Interviewer: The target is a blue (type 1) copper domain-containing protein from unclassified Chloroflexota.

Its sequence is: MMGPGGMMGLGAGPTAPAGTSVRMAGSRFEPSVLTIAQGEAVRWFNDDALPHTVSATDGSWDSGNLAPGQSFERRFDAMGSYPYLCRYHPGMTGTVEVTGP

The starting minibinder is: SSLSDAEREERARRTLRKLMASGQWREFLDTYREIKRQLDDPKNSARQKAQARAMVDFMRIVIRLHRELAAQ

Co-folded model of the target and the binder:
């Protein structure tokens, strides 16, 4: 029996398995750096008791206010490094790294 | 688009429980004050102010529940 990622990894397309996600807890993004393939989506989940945002550092996109238990999802179609932060908590930062095929 | 009143209250109770367990009540209040300032900031769009109002309304439920707990 093939492992969960074995055959999909060998397919090596821009599509990655579902479940690329970032948890917001303790006023941190976990993981703080997430690498995905071009065309994949990232889901942020606020597992904290505080409101947070997922806000691009260059201002180009923003989740708006995420209450405890809310999620935000965004697809990344272009390669690159996408730093972001929470607008309310200094030092609460993260990066999505989007790689090509 | 909005949660029912029962759903908002349930979420607020879970939030309060987490805040008490983690000791984050002061940080919650600081964040509440910062979001409230967005309502009065002339640089913010109507959409940004609506988002801030929605969050303030939710956080006020949590503050009310905290006050009720303290009165027990």
């Amino acid at each position: 029996m093939m492992g969960p990622g074995g055959m999909m990894g060998l397919g090596a397309g821009p599509t990655a398995p579902a479940g690329t996600s970032v948890r917001m807890a303790g006023s941190r993004f976990e993981p703080s750096v997430l690498t995905i393939a071009q065309g994949e989506a990232v889901r942020w989940f606020n597992d904290d008791a505080l409101p947070h945002t997922v806000s691009a550092t260059d201002g180009s996109w923003d989740s708006g206010n995420l209450a405890p238990g809310q999620s935000f999802e965004r697809r990344f179609d272009a390669m690159g490094s996408y730093p972001y932060l929470c607008r309310y908590h200094p030092g609460m930062t993260g990066t999505v790294e989007v790689t090509g095929p | 688009s909005s949660l029912s009143d029962a759903e908002r209250e349930e979420r607020a109770r879970r939030t309060l429980r987490k805040l008490m367990a983690s000791g984050q009540w002061r940080e919650f209040l600081d964040t509440y004050r910062e979001i409230k300032r967005q309502l009065d900031d002339p640089k913010n769009s109507a959409r940004q102010k609506a988002q801030a109002r929605a969050m303030v309304d939710f956080m006020r439920i949590v503050i009310r529940l905290h006050r009720e707990l303290a009165a027990q």

Designer: All structures and effects on binding discussed here are computed, not measured.

Interviewer: The first variant changes the binder's second helix, with leucine in place of Glu27, isoleucine in place of Phe28 and histidine in place of Thr31. How does it fare?

Designer: It is predicted to bind worse than the starting design. His31 gains a hydrogen bond to the target's His89, but Leu27 loses touch with that residue, and Ile28 only grazes the target's Leu50, which the phenylalanine rested against. The binder's Glu34 also leaves the target's Tyr88. The lost packing may outweigh the new bond.

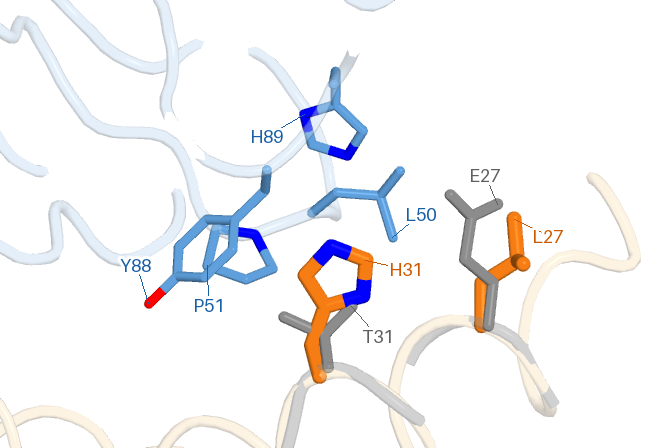
Histidine in place of Thr31 and leucine in place of Glu27 near the target's Leu50, Pro51, Tyr88 and His89, with old side chains gray, new ones orange and target residues blue. Only one of the repeated predictions is pictured each time, with dashes for its possible hydrogen bonds; a bond that most other predictions lack is treated as absent in the text.

Interviewer: What about valine in place of Arg11, tryptophan in place of Glu34 and isoleucine in place of Met55?

Designer: That is predicted to be very damaging, and no reliable complex emerges. Met55, on the third helix, lay against the target's Pro51, Asn65, Leu66 and Ala67. A shorter, branched side chain might not span them, though the other swaps could be responsible too.

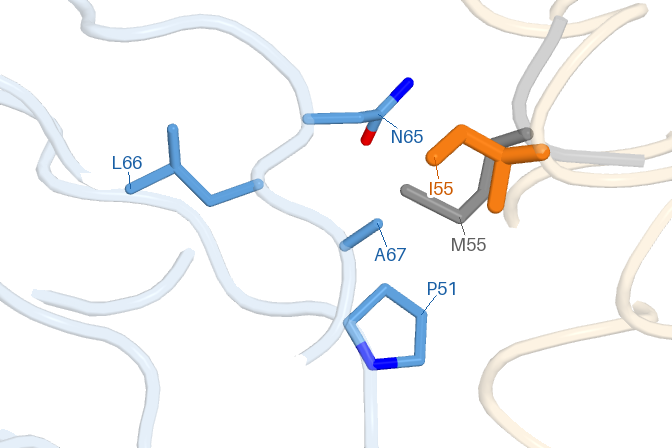
Isoleucine in place of Met55, with the target's Pro51, Asn65, Leu66 and Ala67.

Interviewer: And lysine in place of Leu19, on the first helix?

Designer: This variant is predicted to bind far worse, with no trustworthy placement on the target. Leu19 sat against the target's Ala49. A methyl group offers nothing to offset a charge, so I infer that this spot needs a nonpolar partner.

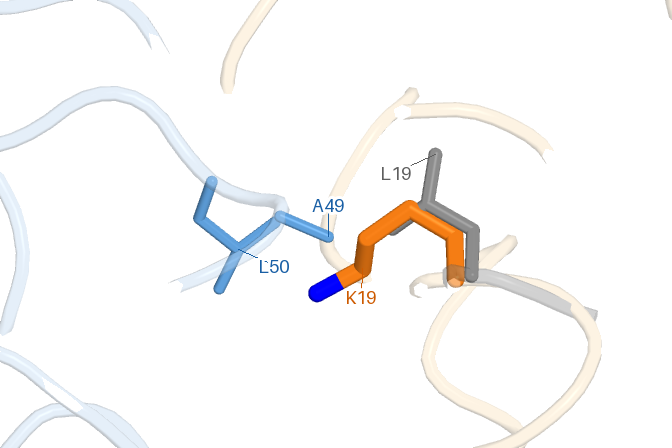
Lysine in place of Leu19, overlaid on the earlier pose beside the target's Ala49 and Leu50.

Interviewer: Suppose we have glutamine in place of Leu19, lysine in place of Phe28 and leucine in place of Met55.

Designer: The combination is predicted to be severely damaging, and its binding position is uncertain. Two hydrophobic side chains that faced the target's Ala49 and Leu50 become polar, which plausibly suits that surface poorly. Leucine at 55 can't be judged separately.

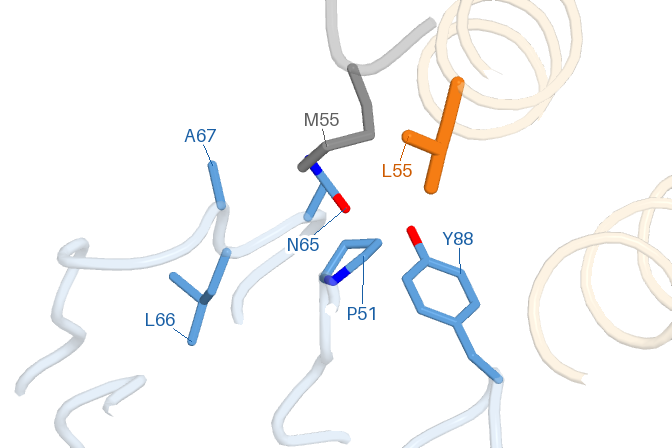
Leucine in place of Met55, with the target's Pro51, Asn65, Leu66, Ala67 and Tyr88.

Interviewer: How about aspartate in place of Glu34, glycine in place of Ile35 and arginine in place of Gln51?

Designer: It is predicted to bind much worse, without a dependable pose. The binder's Glu34 and Ile35 both leaned on the target's Tyr88, and Ile35 also met its Pro51, while Gln51 hardly reached the target. Glycine removes a side chain and tends to loosen helices, making it a suspect among the three.

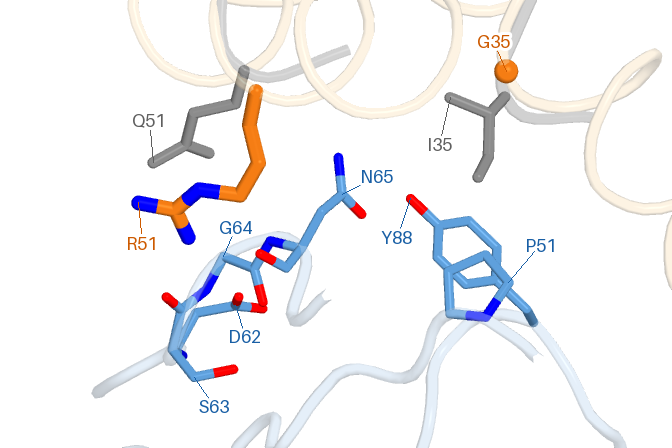
Arginine in place of Gln51 and glycine in place of Ile35, overlaid on the earlier pose near the target's Pro51, Gly64, Asn65 and Tyr88.

Interviewer: What does asparagine in place of Gln38 do?

Designer: That swap is predicted to be damaging. Gln38, on the second helix, hydrogen-bonds to the target's Tyr88, whereas Asn38 makes no lasting contact. The amide is the same but sits one carbon closer to the backbone, so reach appears to matter.

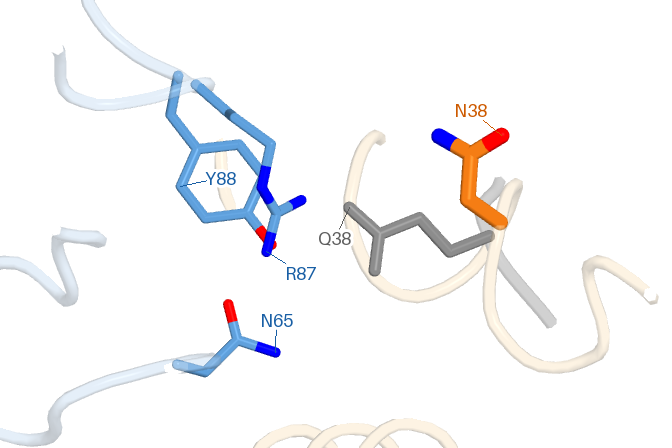
Asparagine in place of Gln38, with the target's Asn65, Arg87 and Tyr88.

Interviewer: And asparagine in place of Met55?

Designer: The variant is predicted to bind worse. Asn55 stays against the target's Asn65 but gives up Pro51, Leu66 and Ala67. Those are nonpolar residues, which a long, flexible methionine probably covers better than a short amide can.

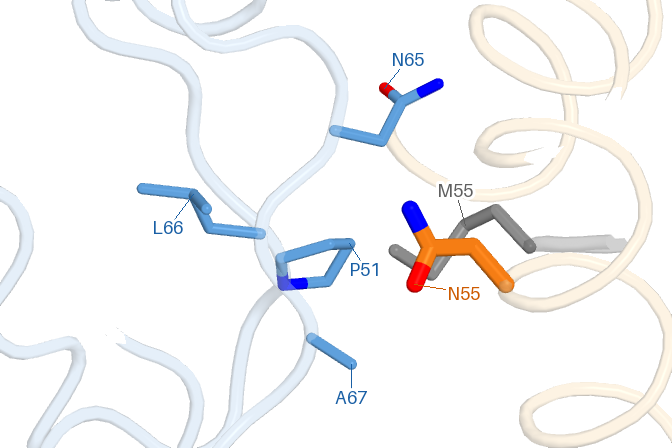
Asparagine in place of Met55, with the target's Pro51, Asn65, Leu66 and Ala67.

Interviewer: Take arginine in place of Glu27, proline in place of Ile35 and histidine in place of Phe58.

Designer: Together they are predicted to be highly damaging, leaving no credible arrangement of the two proteins. Glu27 touched the target's Leu50 and His89, and Phe58 its Pro68. Proline lacks the backbone hydrogen a helix needs and may distort the second helix, but its effect isn't isolated.

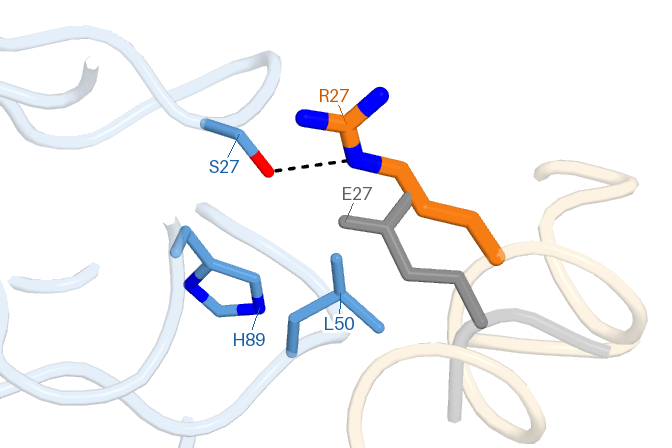
Arginine in place of Glu27, with the target's Ser27, Leu50 and His89.

Interviewer: What happens with methionine in place of Phe28?

Designer: It is predicted to bind worse. Methionine still meets the target's Leu50, and the binder's Arg11 even gains a hydrogen bond to the backbone of the target's Gly69, so the contacts don't explain the decline. Perhaps the rigid ring gives firmer packing or supports the binder's own fold.

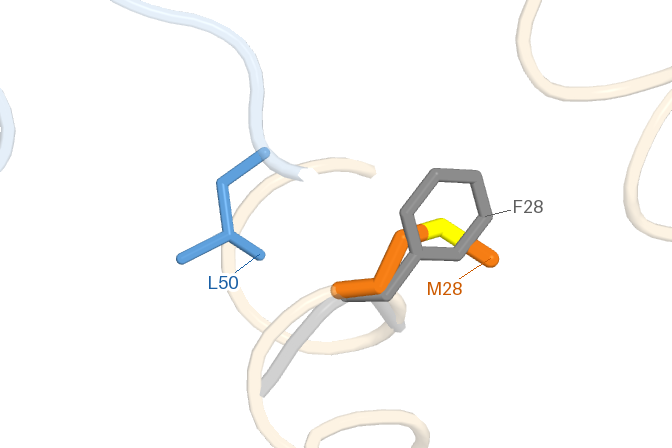
Methionine in place of Phe28 beside the target's Leu50, with the old binder overlaid on the new pose.

Interviewer: Now consider arginine in place of Lys18, methionine in place of Ile35 and glutamate in place of Gln38.

Designer: These are predicted to be tolerated, with no real gain, so the starting design remains the incumbent. Position 18 trades a salt bridge with the target's Asp47 for backbone hydrogen bonds to Asp47 and Asp48. Met35 adds the target's Asn65, and Glu38 keeps the bond to its Tyr88 while pairing with its Arg87. However, the binder's Thr15 and Phe58 lose their packing on the target's Ala49 and Pro68, respectively, so gains and losses may cancel.

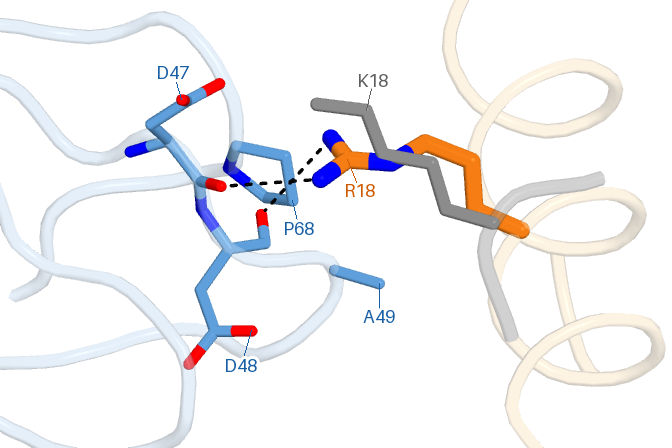
Arginine in place of Lys18, with the target's Asp47, Asp48, Ala49 and Pro68.

Interviewer: How does isoleucine in place of Thr31 fare?

Designer: It is predicted to bind far better and becomes the incumbent. Threonine touched the target's Pro51 and Tyr88; isoleucine keeps both and adds Leu50. It preserves threonine's branching next to the backbone while exchanging the hydroxyl for an ethyl group, which seems to fit this hydrophobic patch closely. The binder's Leu19 now reaches Leu50 too, and its Gln51 gains contact with the target's Gly64 and a hydrogen bond to the Asn65 backbone.

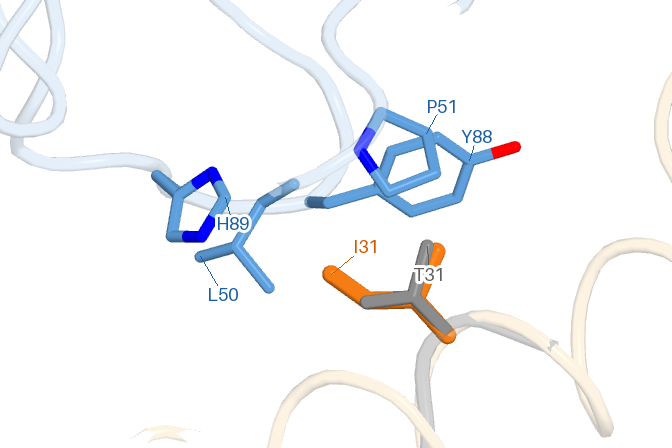
Isoleucine in place of Thr31 by the target's Leu50, Pro51, Tyr88 and His89, with the old binder overlaid on the new pose.

Interviewer: Keeping Ile31, what about methionine in place of Arg11, leucine in place of Glu34 and tyrosine in place of Ile35?

Designer: That set is predicted to be very damaging, and no convincing complex forms. Ile35 nestled against the target's Pro51, Asn65 and Tyr88, where tyrosine might be too bulky. Glu34 also lay against that Tyr88 and Arg11 was peripheral, but the blame can't be divided.

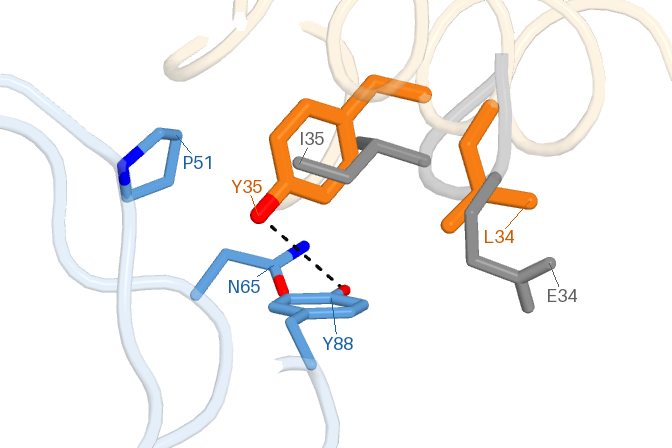
Tyrosine in place of Ile35 and leucine in place of Glu34, with the target's Pro51, Asn65 and Tyr88.

Interviewer: And methionine in place of Lys18?

Designer: It is predicted to be tolerated, leaving the incumbent in place. Here Lys18 only rests against the target's Ala49, without its earlier salt bridge. Methionine does the same and adds the target's Asp48, while the binder's Gln51 slips off the target's Gly64. The positive charge seems dispensable.

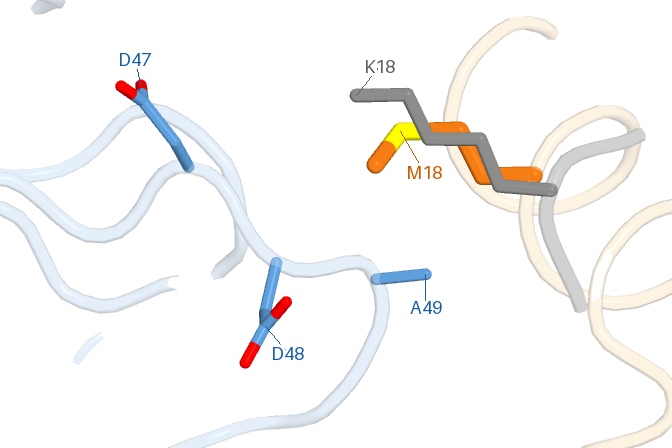
Methionine in place of Lys18, with the target's Asp47, Asp48 and Ala49.

Interviewer: What of valine in place of Thr15?

Designer: The variant is predicted to bind about as well as the incumbent, which stays. Valine, similar in shape, keeps the target's Ala49 and adds its Pro68. Meanwhile the binder's Phe58 loses that proline, and its Gln51 loses contacts with the target's Gly64 and Asn65. Threonine's hydroxyl doesn't appear essential.

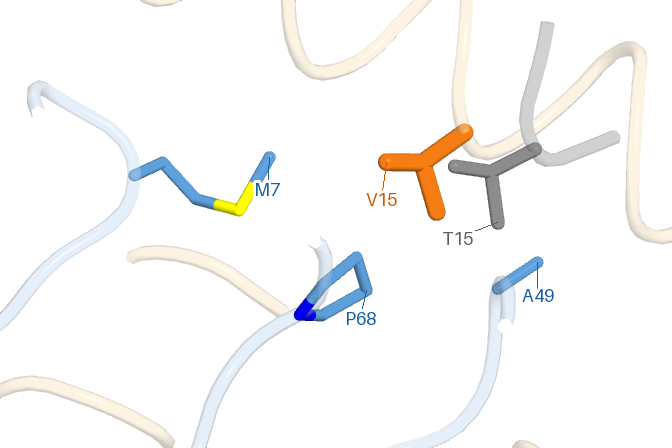
Valine in place of Thr15, with the target's Met7, Ala49 and Pro68.

Interviewer: Suppose we have tyrosine in place of Arg11, tyrosine in place of Phe28 and leucine in place of Ile31.

Designer: This is predicted to be damaging. Tyr11 settles on the target's Pro68, Tyr28 adds its Pro51, and Leu31 touches the same residues as isoleucine. Yet the binder's Gln51 loses its hold on the target's Gly64 and Asn65. The altered shapes may shift how the binder sits, though no single swap can be blamed.

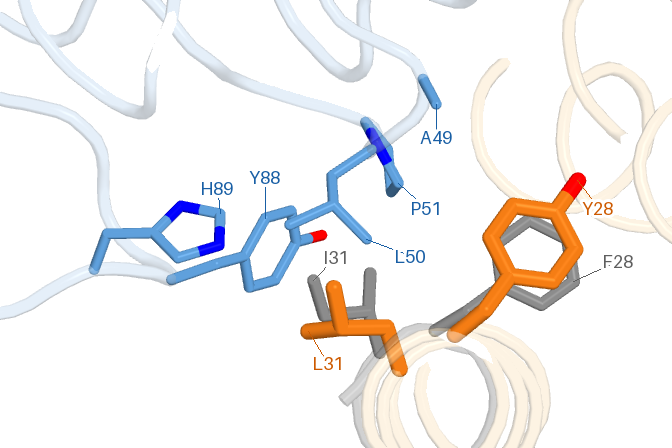
Leucine in place of Ile31 and tyrosine in place of Phe28, with the target's Ala49, Leu50, Pro51, Tyr88 and His89.

Interviewer: How about methionine in place of Phe28, leucine in place of Gln51 and glutamine in place of Ala52?

Designer: It is predicted to bind far worse, with no reliable pose. Gln51 hydrogen-bonded to the target's backbone at Ser63 and Asn65, which a leucine side chain cannot do, and Ala52 merely brushed that Asn65. Methionine at 28 was already unfavorable alone, so several costs may combine.

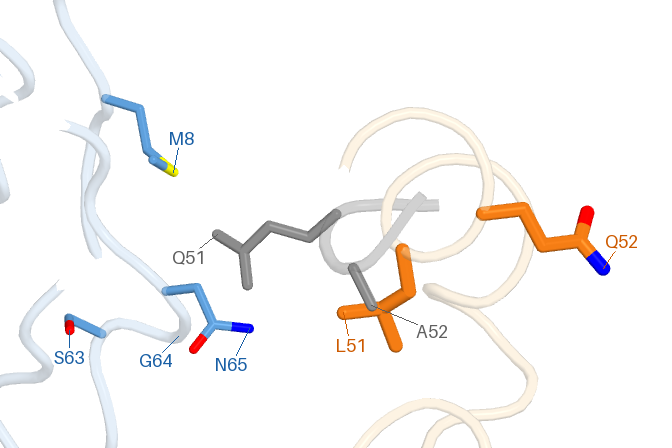
Leucine in place of Gln51 and glutamine in place of Ala52, overlaid on the earlier pose near the target's Met8, Ser63, Gly64 and Asn65.

Interviewer: What about glutamate in place of Gln24, threonine in place of Asp40 and asparagine in place of Gln51?

Designer: These are predicted to be advantageous, and all three enter the new incumbent. Asn51 gives up the bond to the target's Ser63 but lies against its Gly64 and Asn65, hydrogen-bonding to both the backbone and side chain of Asn65. Position 24 touches the target's Leu50 as before, and position 40 has no steady contact either way. The shorter amide is a plausible contributor, but it isn't tested alone.

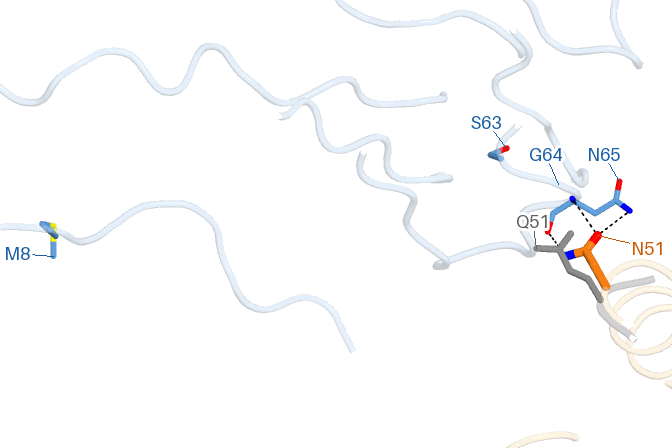
Asparagine in place of Gln51, with the target's Met8, Ser63, Gly64 and Asn65.

Interviewer: From there, take tyrosine in place of Glu27, methionine in place of Ile31 and glutamine in place of Glu34.

Designer: The variant is predicted to bind worse. Met31 keeps isoleucine's partners and adds the target's His89, but Tyr27 loses glutamate's hydrogen bond to that histidine and only skims the target's Leu50. Gln34 scarcely meets the target's Tyr88, and the binder's Ile35 leaves its Asn65. These losses around the central patch may account for the result.

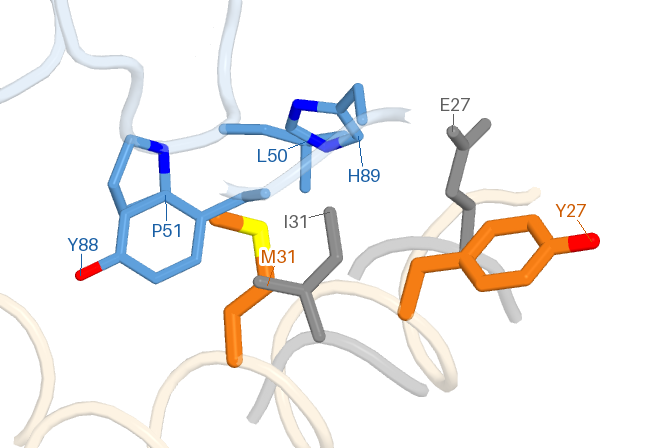
Methionine in place of Ile31 and tyrosine in place of Glu27, with the target's Leu50, Pro51, Tyr88 and His89.

Interviewer: And alanine in place of Thr15?

Designer: That is predicted to be tolerated, without displacing the incumbent. Threonine rested on the target's Ala49, and alanine hardly reaches it or Pro68. Since valine was also neutral, this contact probably contributes little.

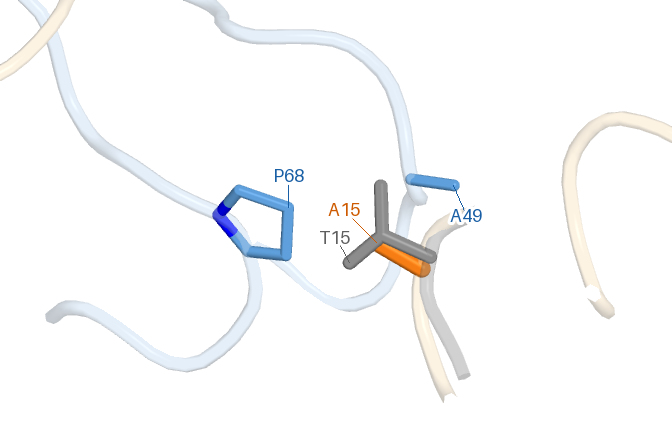
Alanine in place of Thr15, with the target's Ala49 and Pro68.

Interviewer: Which design comes out best overall?

Designer: The one with glutamate in place of Gln24, isoleucine in place of Thr31, threonine in place of Asp40 and asparagine in place of Gln51. It is predicted to bind far better than the start, with a confidently modelled interface.

Its sequence is: SSLSDAEREERARRTLRKLMASGEWREFLDIYREIKRQLTDPKNSARQKANARAMVDFMRIVIRLHRELAAQ

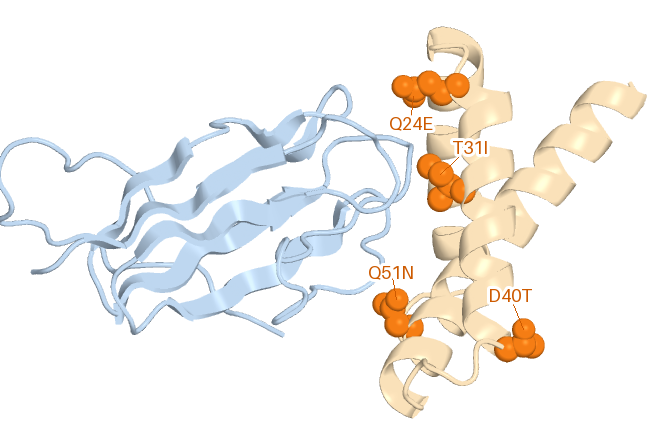
The final complex, with the target pale blue, the binder pale orange and side chains that differ from the start as orange spheres.

Interviewer: So what does this target want from a binder?

Designer: The predictions favor close hydrophobic packing on the target's loops around Ala49, Leu50, Pro51 and Tyr88. On the binder, isoleucine at 31 has the clearest support, and single swaps also argue for keeping Leu19, Phe28 and the long, nonpolar Met55. Ile35, Phe58 and Met59 complete that surface, though their individual worth is untested.

Around it, the predictions favor polar side chains of suitable length: the binder's Gln38 reaching the target's Tyr88 and, less certainly, Asn51 bonding to its Asn65 and Glu27 to its His89. Binder positions 15 and 18 look forgiving. Avoid lysine at 19, short amides at 38 or 55, and methionine at 28. Glycine, proline and tyrosine at 35 also look risky, although each appears only alongside other swaps.